# Substitutions in a minibinder against FlgN

The target was the flagella synthesis protein FlgN from Methylococcaceae.

Target sequence: MNMIEQTYPITEKLIINALQLAQQLHHELIQEADALKKTQQAELINTIAANKKQLVAQMEQFNAQLTQVLATENLPNDQAGINEYFKRAVTAGLLATQSMSNWTQLMLTCTECRNLNEQNGASIDLLSRHTKRSLDILKGKPEFTNTYGSDGSTQSDRHSHTLISV

Starting binder sequence: MKKEKITKEELREYLRKEGGKYFEEEDIEEYVKFWEEYQKEPDKPDELPELGLLSMKRYMFNKGLKKVLKEFLLEED

The predicted pose of the binder on its target:
């Protein structure tokens, strides 16, 4: 049995576990997006952050383990290395179809997590600027001028739109 | 976060512990500067540091998670 035949069952299980972790992270990011839209308690947001931290730590452990597996084949942990790993598995007669599909789903799920995290980050950034603006008012600094007319007209500075949910 | 007066270094250590590897030192320092400036205001509301801390913790963690996801997706800067 060559090295890839020994590591492939491990890789298969690693990818399934990582996909489950990424799906849980995706759920937490959706919950965060909802919490940011509502009157939210600090405790709920802190709980979501703690859950995300734990899930990401487990996903990082997966990446370290995958790096070790790819190293047994003298492959880098990048897209080319993973593609070559699967190619070698197929050449060795291993059935890799499900693992390749799970890998694709993992990458898609992580891409959605990135997109949600970027969207949530924009909301959080607006809340952070609101906090800094409040400090500037206390110091007597000029206010950030952006005026909506009573008819809903938008002035030149959209950053004055502050999210209320904290 | 405790409401008692703490030193800048105590606040840095709290944020490092709270955020682990997900809080960048630059973001921690930005919040410490904000906190220090806030302490100088003569008629400051008591609630603002807590709201600011919550907002900055979310900001720092969200930014750190963005970096981790880029690494996981095997992407470069």
């Amino acid at each position: 049995m060559n090295m890839i035949e020994q590591t492939y069952p491990i890789t298969e299980k690693l990818i399934i576990n990582a996909l489950q972790l990424a799906q849980q992270l995706h759920h937490e990011l959706i919950q965060e997006a909802d919490a940011l839209k509502k009157t939210q308690q600090a405790e709920l947001i802190n709980t979501i952050a703690a859950n995300k931290k734990q899930l990401v730590a487990q996903m990082e452990q997966f990446n370290a383990q995958l790096t070790q597996v790819l190293a047994t084949e003298n492959l880098p942990n990048d897209q080319a290395g993973i593609n070559e790993y699967f190619k070698r598995a197929v050449t060795a007669g291993l059935l890799a179809t499900q693992s390749m599909s799970n890998w694709t789903q993992l990458m898609l799920t992580c891409t959605e997590c990135r997109n949600l995290n970027e969207q949530n980050g924009a909301s959080i950034d607006l809340l952070s600027r609101h906090t800094k603006r409040s400090l500037d008012i206390l110091k007597g600094k000029p206010e950030f001028t952006n005026t909506y007319g009573s008819d809903g007209s938008t002035q030149s500075d959209r950053h004055s739109h502050t999210l209320i949910s904290v | 976060m405790k409401k008692e007066k703490i030193t800048k270094e105590e606040l840095r250590e709290y944020l490092r512990k709270e955020g682990g590897k997900y809080f960048e030192e630059e973001d921690i320092e930005e919040y410490v500067k904000f906190w220090e400036e806030y302490q100088k205001e003569p008629d400051k509301p008591d609630e603002l540091p807590e709201l600011g801390l919550l907002s900055m913790k979310r900001y720092m963690f969200n930014k750190g998670l963005k970096k981790v996801l880029k690494e996981f997706l095997l992407e470069e800067d």

Every structure and every effect on binding described here came from computation, and none was measured in an experiment.

1. L54D/K57S changed two residues in helix 3 of the starting binder, the first lead. That design could not be placed reliably on FlgN, so what its residues touched was unknown. With the pair introduced, binding was predicted to weaken. The mutant had no dependable placement either, leaving no contacts to explain the result, although aspartate and serine both favor helices less than the residues they replaced.

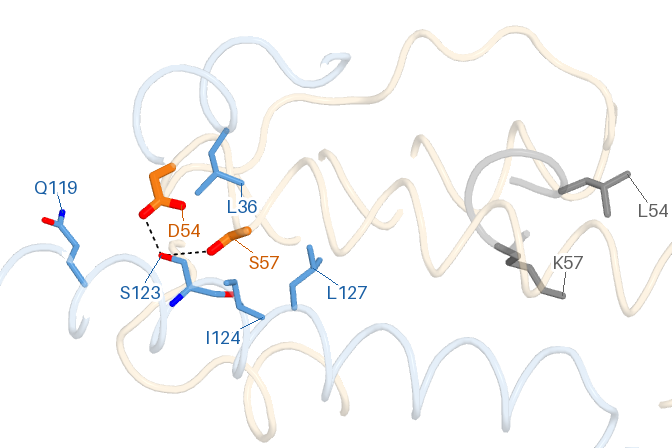
L54D/K57S, with the old binder overlaid on the new pose, showing old side chains in gray, new ones in orange, and target Leu36, Gln119, Ser123, Ile124 and Leu127 in blue. Each close-up shows one of several predicted models, with close polar atoms joined by dashes; the discussion ignores those that don't recur across predictions.

2. F34N/F61K replaced phenylalanines of unknown contacts in binder helices 2 and 3 with polar side chains. Once these substitutions were made, the modelled interaction was undermined. The mutant's position on the target remained uncertain. Losing two aromatic rings may have removed nonpolar surface needed for either folding or binding.

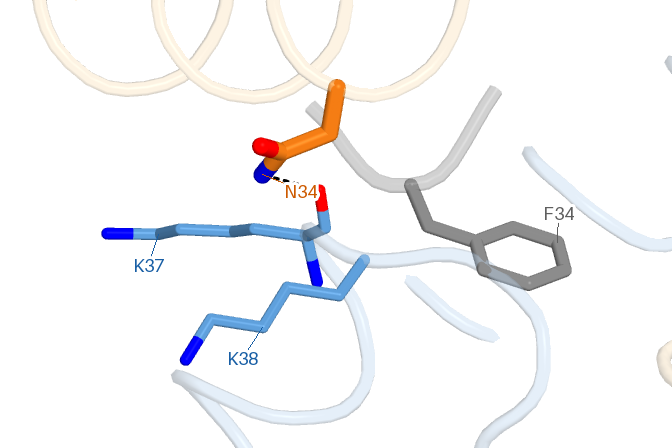
F34N, with the old binder overlaid on the new pose, beside target Lys37 and Lys38.

3. E41N/N62S removed a negative charge from a binder loop and shortened a polar side chain in helix 3, neither with a known partner. The computed verdict for binding was impairment. No trustworthy complex emerged to show which substitution was responsible, or why.

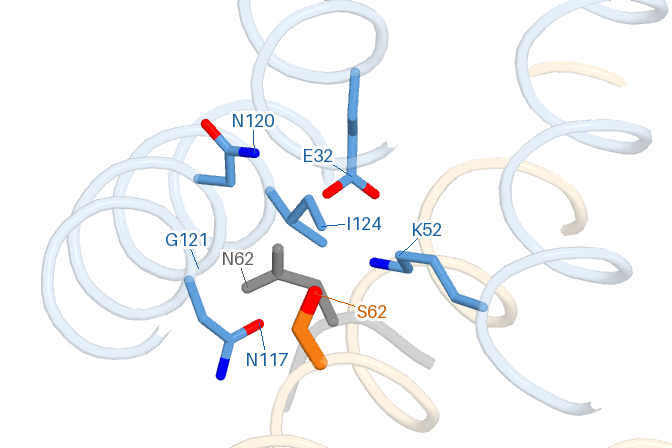
N62S with target Glu32, Lys52, Asn117, Asn120, Gly121 and Ile124.

4. K21A/R58K trimmed a loop lysine and exchanged one positive residue for another in binder helix 3, again with the original contacts unknown. Judged against the current lead, the mutant's predicted hold on the target was looser. Its contacts could not be assigned. Lysine keeps arginine's charge but lacks its broad, flat guanidinium group, so even this conservative exchange could have had a cost.

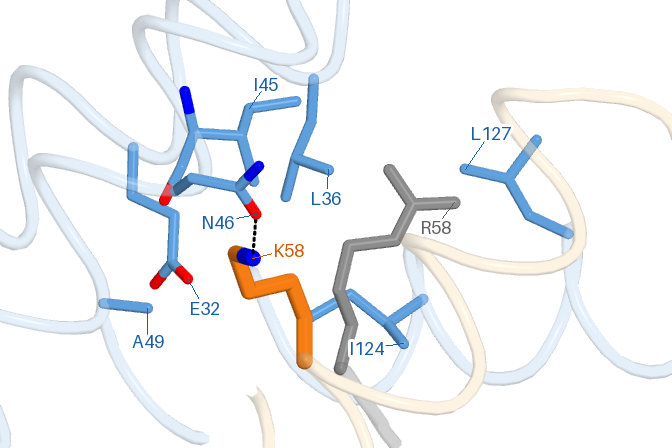
R58K among target residues including Glu32, Ile45, Asn46 and Ala49.

5. E18V/R58K paired the same exchange with a valine in place of binder Glu18, a helix 1 residue with no established contacts. When both were introduced, binding was expected to weaken, and the binding mode stayed unresolved. Two losses sharing R58K cast suspicion on it, but it was never tried alone, and valine is also a poorer helix former than glutamate.

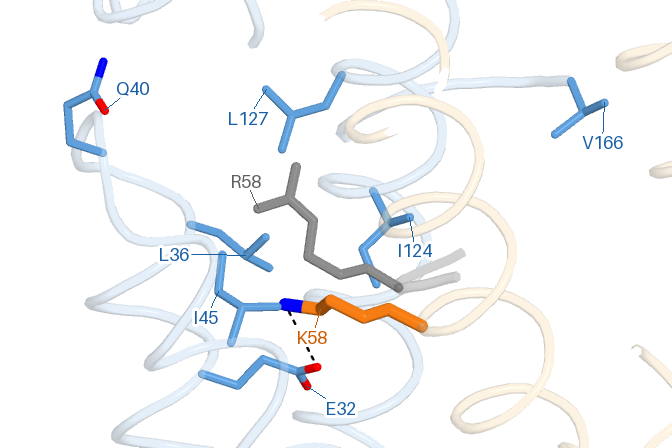
R58K among target residues including Glu32, Leu36, Gln40 and Ile45.

6. E37S/L65R removed an acid from binder helix 2 and put a charge in place of a leucine in helix 3. Neither original residue had a defined partner. With these substitutions made, the computed interaction suffered, and the mutant still lacked a credible placement. Arginine is costly to bury where a leucine fits, which offered one possible reason.

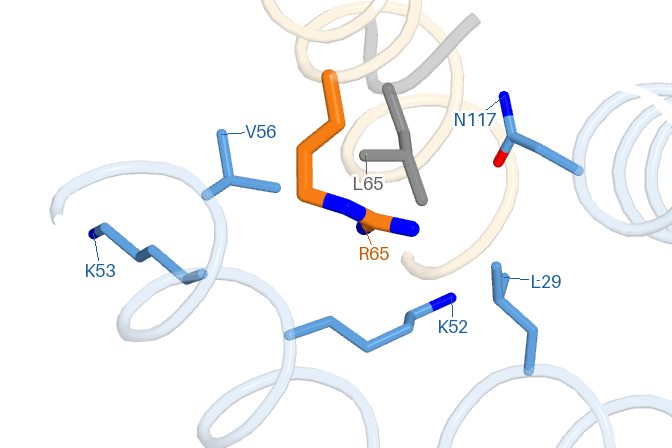
L65R with target Leu29, Lys52, Lys53, Val56 and Asn117.

7. V68T/F72H made two residues of binder helix 3, both of undetermined contacts, more polar while roughly keeping their shapes. The predicted verdict was impaired binding, so the starting design remained the current lead. There were no reliable contacts to inspect, but the result suggested that nonpolar character mattered at one or both positions.

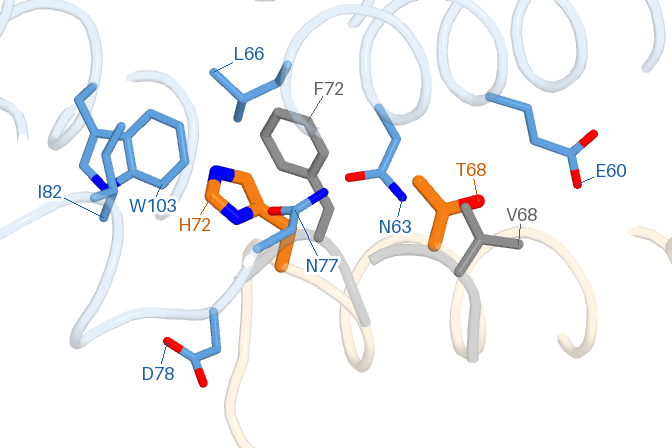
V68T/F72H, with the old binder overlaid on the new pose, near target residues including Glu60, Asn63, Leu66 and Trp103.

8. K5L/S55L placed leucines in the binder's N-terminal loop and in helix 3, replacing residues whose contacts were unknown. Compared with the current lead, the mutant had a firmer predicted hold, and it became the new lead. The complex could now be modelled with confidence: binder Leu55 rested against target Leu127, while binder Leu5 made no lasting contact with FlgN. Leucine at position 55 plausibly supplied both a hydrophobic contact and a steadier helix than serine did, though an indirect contribution from position 5 could not be excluded.

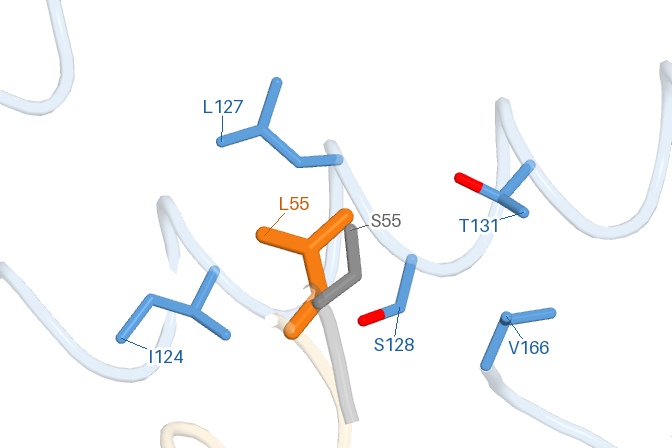
S55L with target Ile124, Leu127, Ser128, Thr131 and Val166.

9. K66L/F72M altered helix 3 of the new lead. Binder Lys66 had only grazed target Asn117 and Glu118, whereas binder Phe72 had nestled among target Met59, Phe62, Asn63, Leu106 and Cys110. With the pair introduced, binding was predicted to stay about the same, and neither substitution was kept. Binder Leu66 now met target Arg114, and binder Phe61 reached target Val56, but the methionine retained only target Met59, Phe62 and Cys110. The added packing may have offset a less complete fit at position 72.

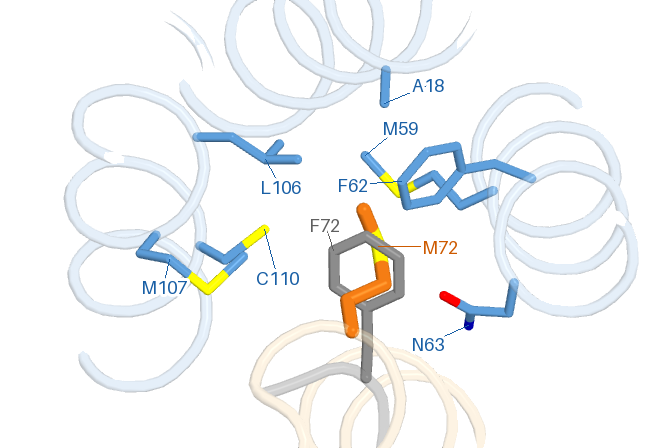
F72M among target residues including Met59, Phe62, Asn63, Leu106 and Cys110.

10. K44L/Y59G replaced binder Lys44, a loop residue without a persistent target contact, and binder Tyr59, which had leaned from helix 3 onto target Asp125. Once both were made, the modelled interaction was greatly strengthened, and this mutant became the current lead. Binder Leu44 lay against target Leu138, and binder Gly59 just brushed target Ile124. Elsewhere, binder Pro49 gained contact with target Leu135, and binder Asn62 traded a hydrogen bond to target Lys52 for one to the backbone of target Asn117. The leucine probably extended the hydrophobic interface, and removing the bulky tyrosine may have let helix 3 settle better, but their shares could not be separated.

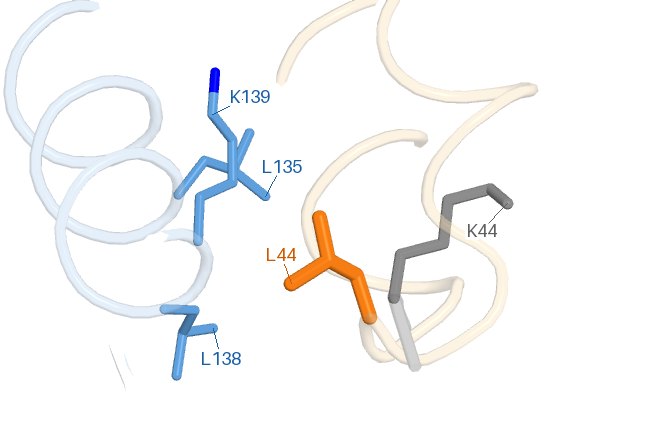
K44L with target Leu135, Leu138 and Lys139.

11. L5K/G52T restored lysine at binder position 5, which had no stable contact with FlgN, and enlarged binder Gly52 in helix 3, which had lightly touched target Thr131. The computed verdict was severe impairment, and the lead was retained. The binder could no longer be placed reliably. A branched threonine may have crowded a spot where glycine allowed close approach. However, every design with Lys5 had lacked a clear placement, so the reversion could also have mattered.

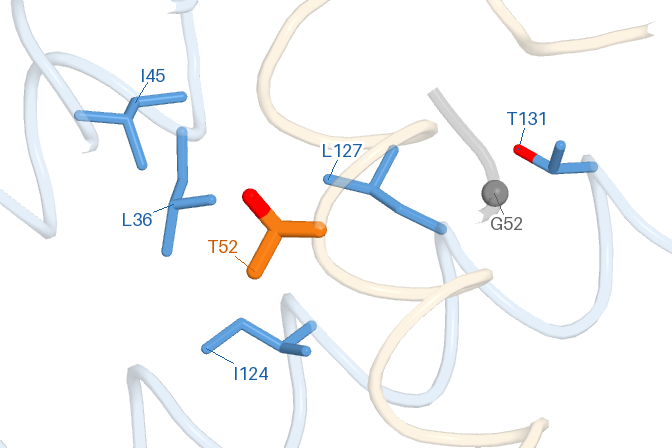
G52T, with the mutant overlaid on the earlier design's pose, near target residues including Ile124, Leu127 and Thr131.

12. L54W/L74N exchanged two binder leucines. Leu54 in helix 3 had sat against target Ala42, and Leu74 in the binder's tail had lain across target Asn77, Asp78, Gln79 and Trp103. Judged against the current lead, the predicted hold was far looser, and the mutant was set aside. No convincing binding mode remained to explain the loss. Tryptophan may have been too large for the space beside target Ala42, although this pair alone could not clear the asparagine.

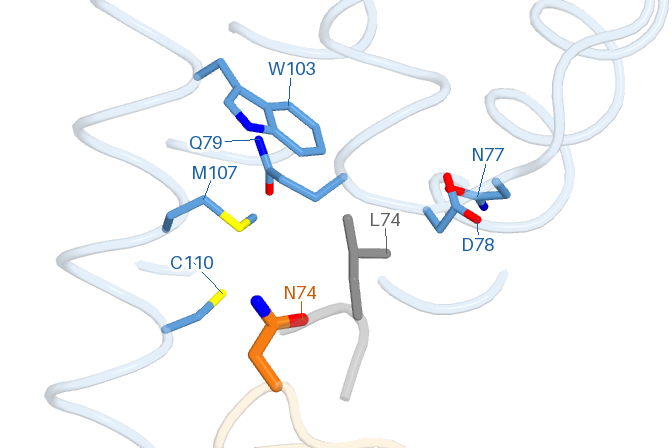
L74N, with the mutant overlaid on the earlier design's pose, near target residues including Asn77, Asp78, Gln79 and Trp103.

13. P49V/L74G replaced binder Pro49, which had contacted target Leu135 from the start of helix 3, and removed the tail side chain that had touched target Asn77, Asp78, Gln79 and Trp103. With these introduced, binding was predicted to improve, and both were carried forward. Binder Val49 only skimmed target Leu135, and binder Gly74 had no regular partner. Binder Tyr38 gained packing and a hydrogen bond with target Asp136, though binder Glu37 also came near that like charge. A similar unfavorable pairing of binder Glu71 with target Glu60 disappeared, as did contacts of binder Phe72 and Leu73 with target Met59 and Thr111, respectively. The benefit therefore seemed indirect, perhaps from small adjustments across the interface. Since binder Leu74 was dispensable here, L54W became the likelier cause of the previous loss.

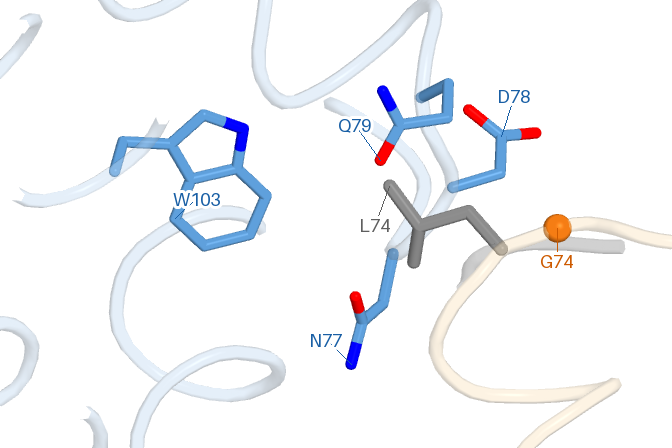
L74G with target Asn77, Asp78, Gln79 and Trp103.

14. K17R/E75A changed binder Lys17 in helix 1, which had no consistent target contact, and binder Glu75 in the tail, which had formed a salt bridge with target Arg114. After these substitutions, the modelled interaction was about as strong as in the current lead, which stayed in place. The salt bridge vanished, binder Arg17 made a glancing contact with target Lys53, and the binder shifted, its Phe61 leaving target Lys52. A salt bridge on a flexible tail may be worth little, because water competes for both charges.

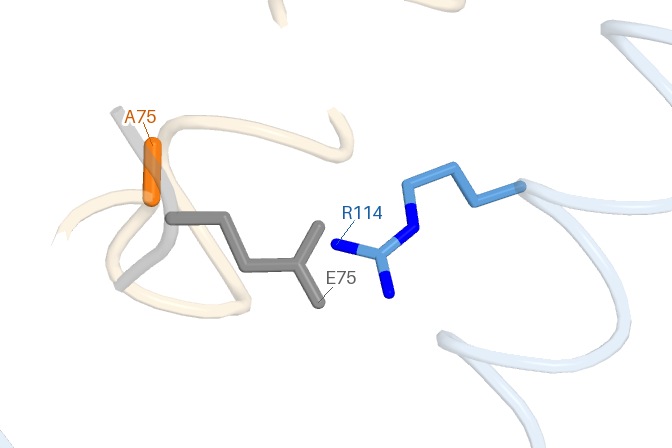
E75A with target Arg114.

15. N62S/L73F altered two residues in binder helix 3. Asn62 had hydrogen-bonded with target Asn117, and binder Leu73 had packed against target Met107, Cys110 and Arg114. The predicted verdict was essentially no change, so the pair was not adopted. Serine kept the hydrogen bonding, and phenylalanine kept target Met107 and Cys110 but lost Arg114. As the binder shifted, its Phe72 gained target Met59 and Glu60 and lost Leu106, while its Tyr22 and Val68 parted from target Glu60 and Val56, respectively. Gains and losses apparently balanced. Serine's tolerance here hinted that the loss in mutant 3 arose from E41N or from the different background.

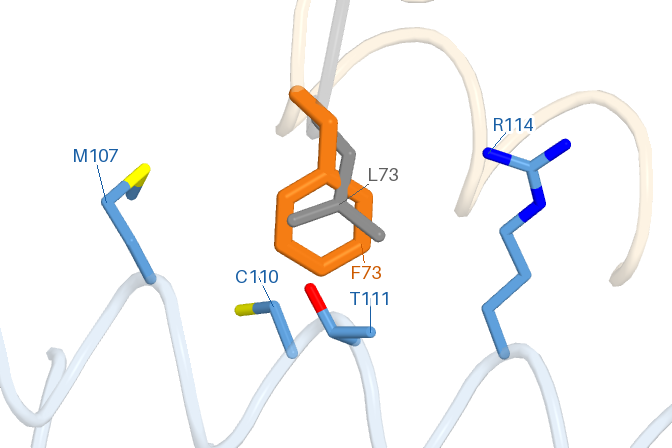
L73F with target Met107, Cys110, Thr111 and Arg114.

The best design overall was mutant 13, which carried K5L/K44L/P49V/S55L/Y59G/L74G and was predicted to bind far better than the start, with a confidently modelled interface.

Final binder sequence: MKKELITKEELREYLRKEGGKYFEEEDIEEYVKFWEEYQKEPDLPDELVELGLLLMKRGMFNKGLKKVLKEFLGEED

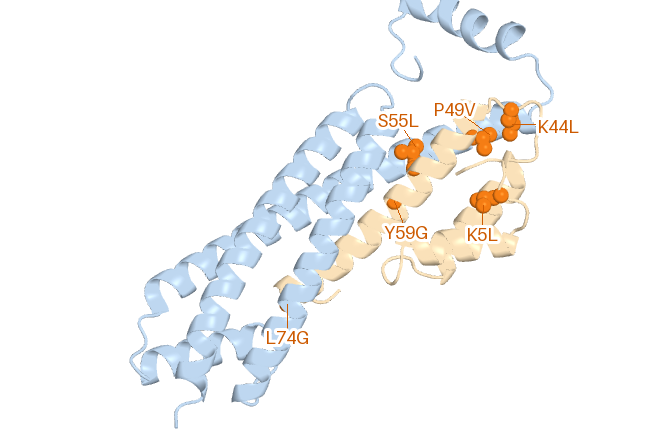
The whole final complex, with the target in pale blue, the binder in pale orange and the side chains that differ from the start as orange spheres.

The predictions favored a binder that presented a long, mostly nonpolar face of helix 3 to the FlgN helices. At one end, binder Leu54 met target Ala42, and binder Leu55 met target Ile124 and Leu127. Further along, binder Leu65 and Val68 covered target Val56, while binder Leu69, Phe72 and Leu73 occupied the surface around target Phe62, Met107, Cys110 and Cys113. Binder Phe34, Tyr38, Leu44 and Leu48 formed another hydrophobic cluster around target Leu135.

Polar contacts completed the modelled interface. Binder position 62 suited a small hydrogen-bonding residue facing target Asn117, and binder Lys21, Glu37 and Lys70 paired with target Glu60, Lys139 and Glu118, respectively. Binder Arg58, lying against target Ile45 and Ala49, appeared worth keeping, whereas the side chains at binder positions 74 and 75 seemed expendable.

Because substitutions came in pairs, advice on any single position remained an inference. On the binder, the predictions favored leucine at 44 and 55 and glycine at 52 and 59. They argued against aspartate or tryptophan at 54, and against polar or charged replacements at 34, 61, 65, 68 and 72.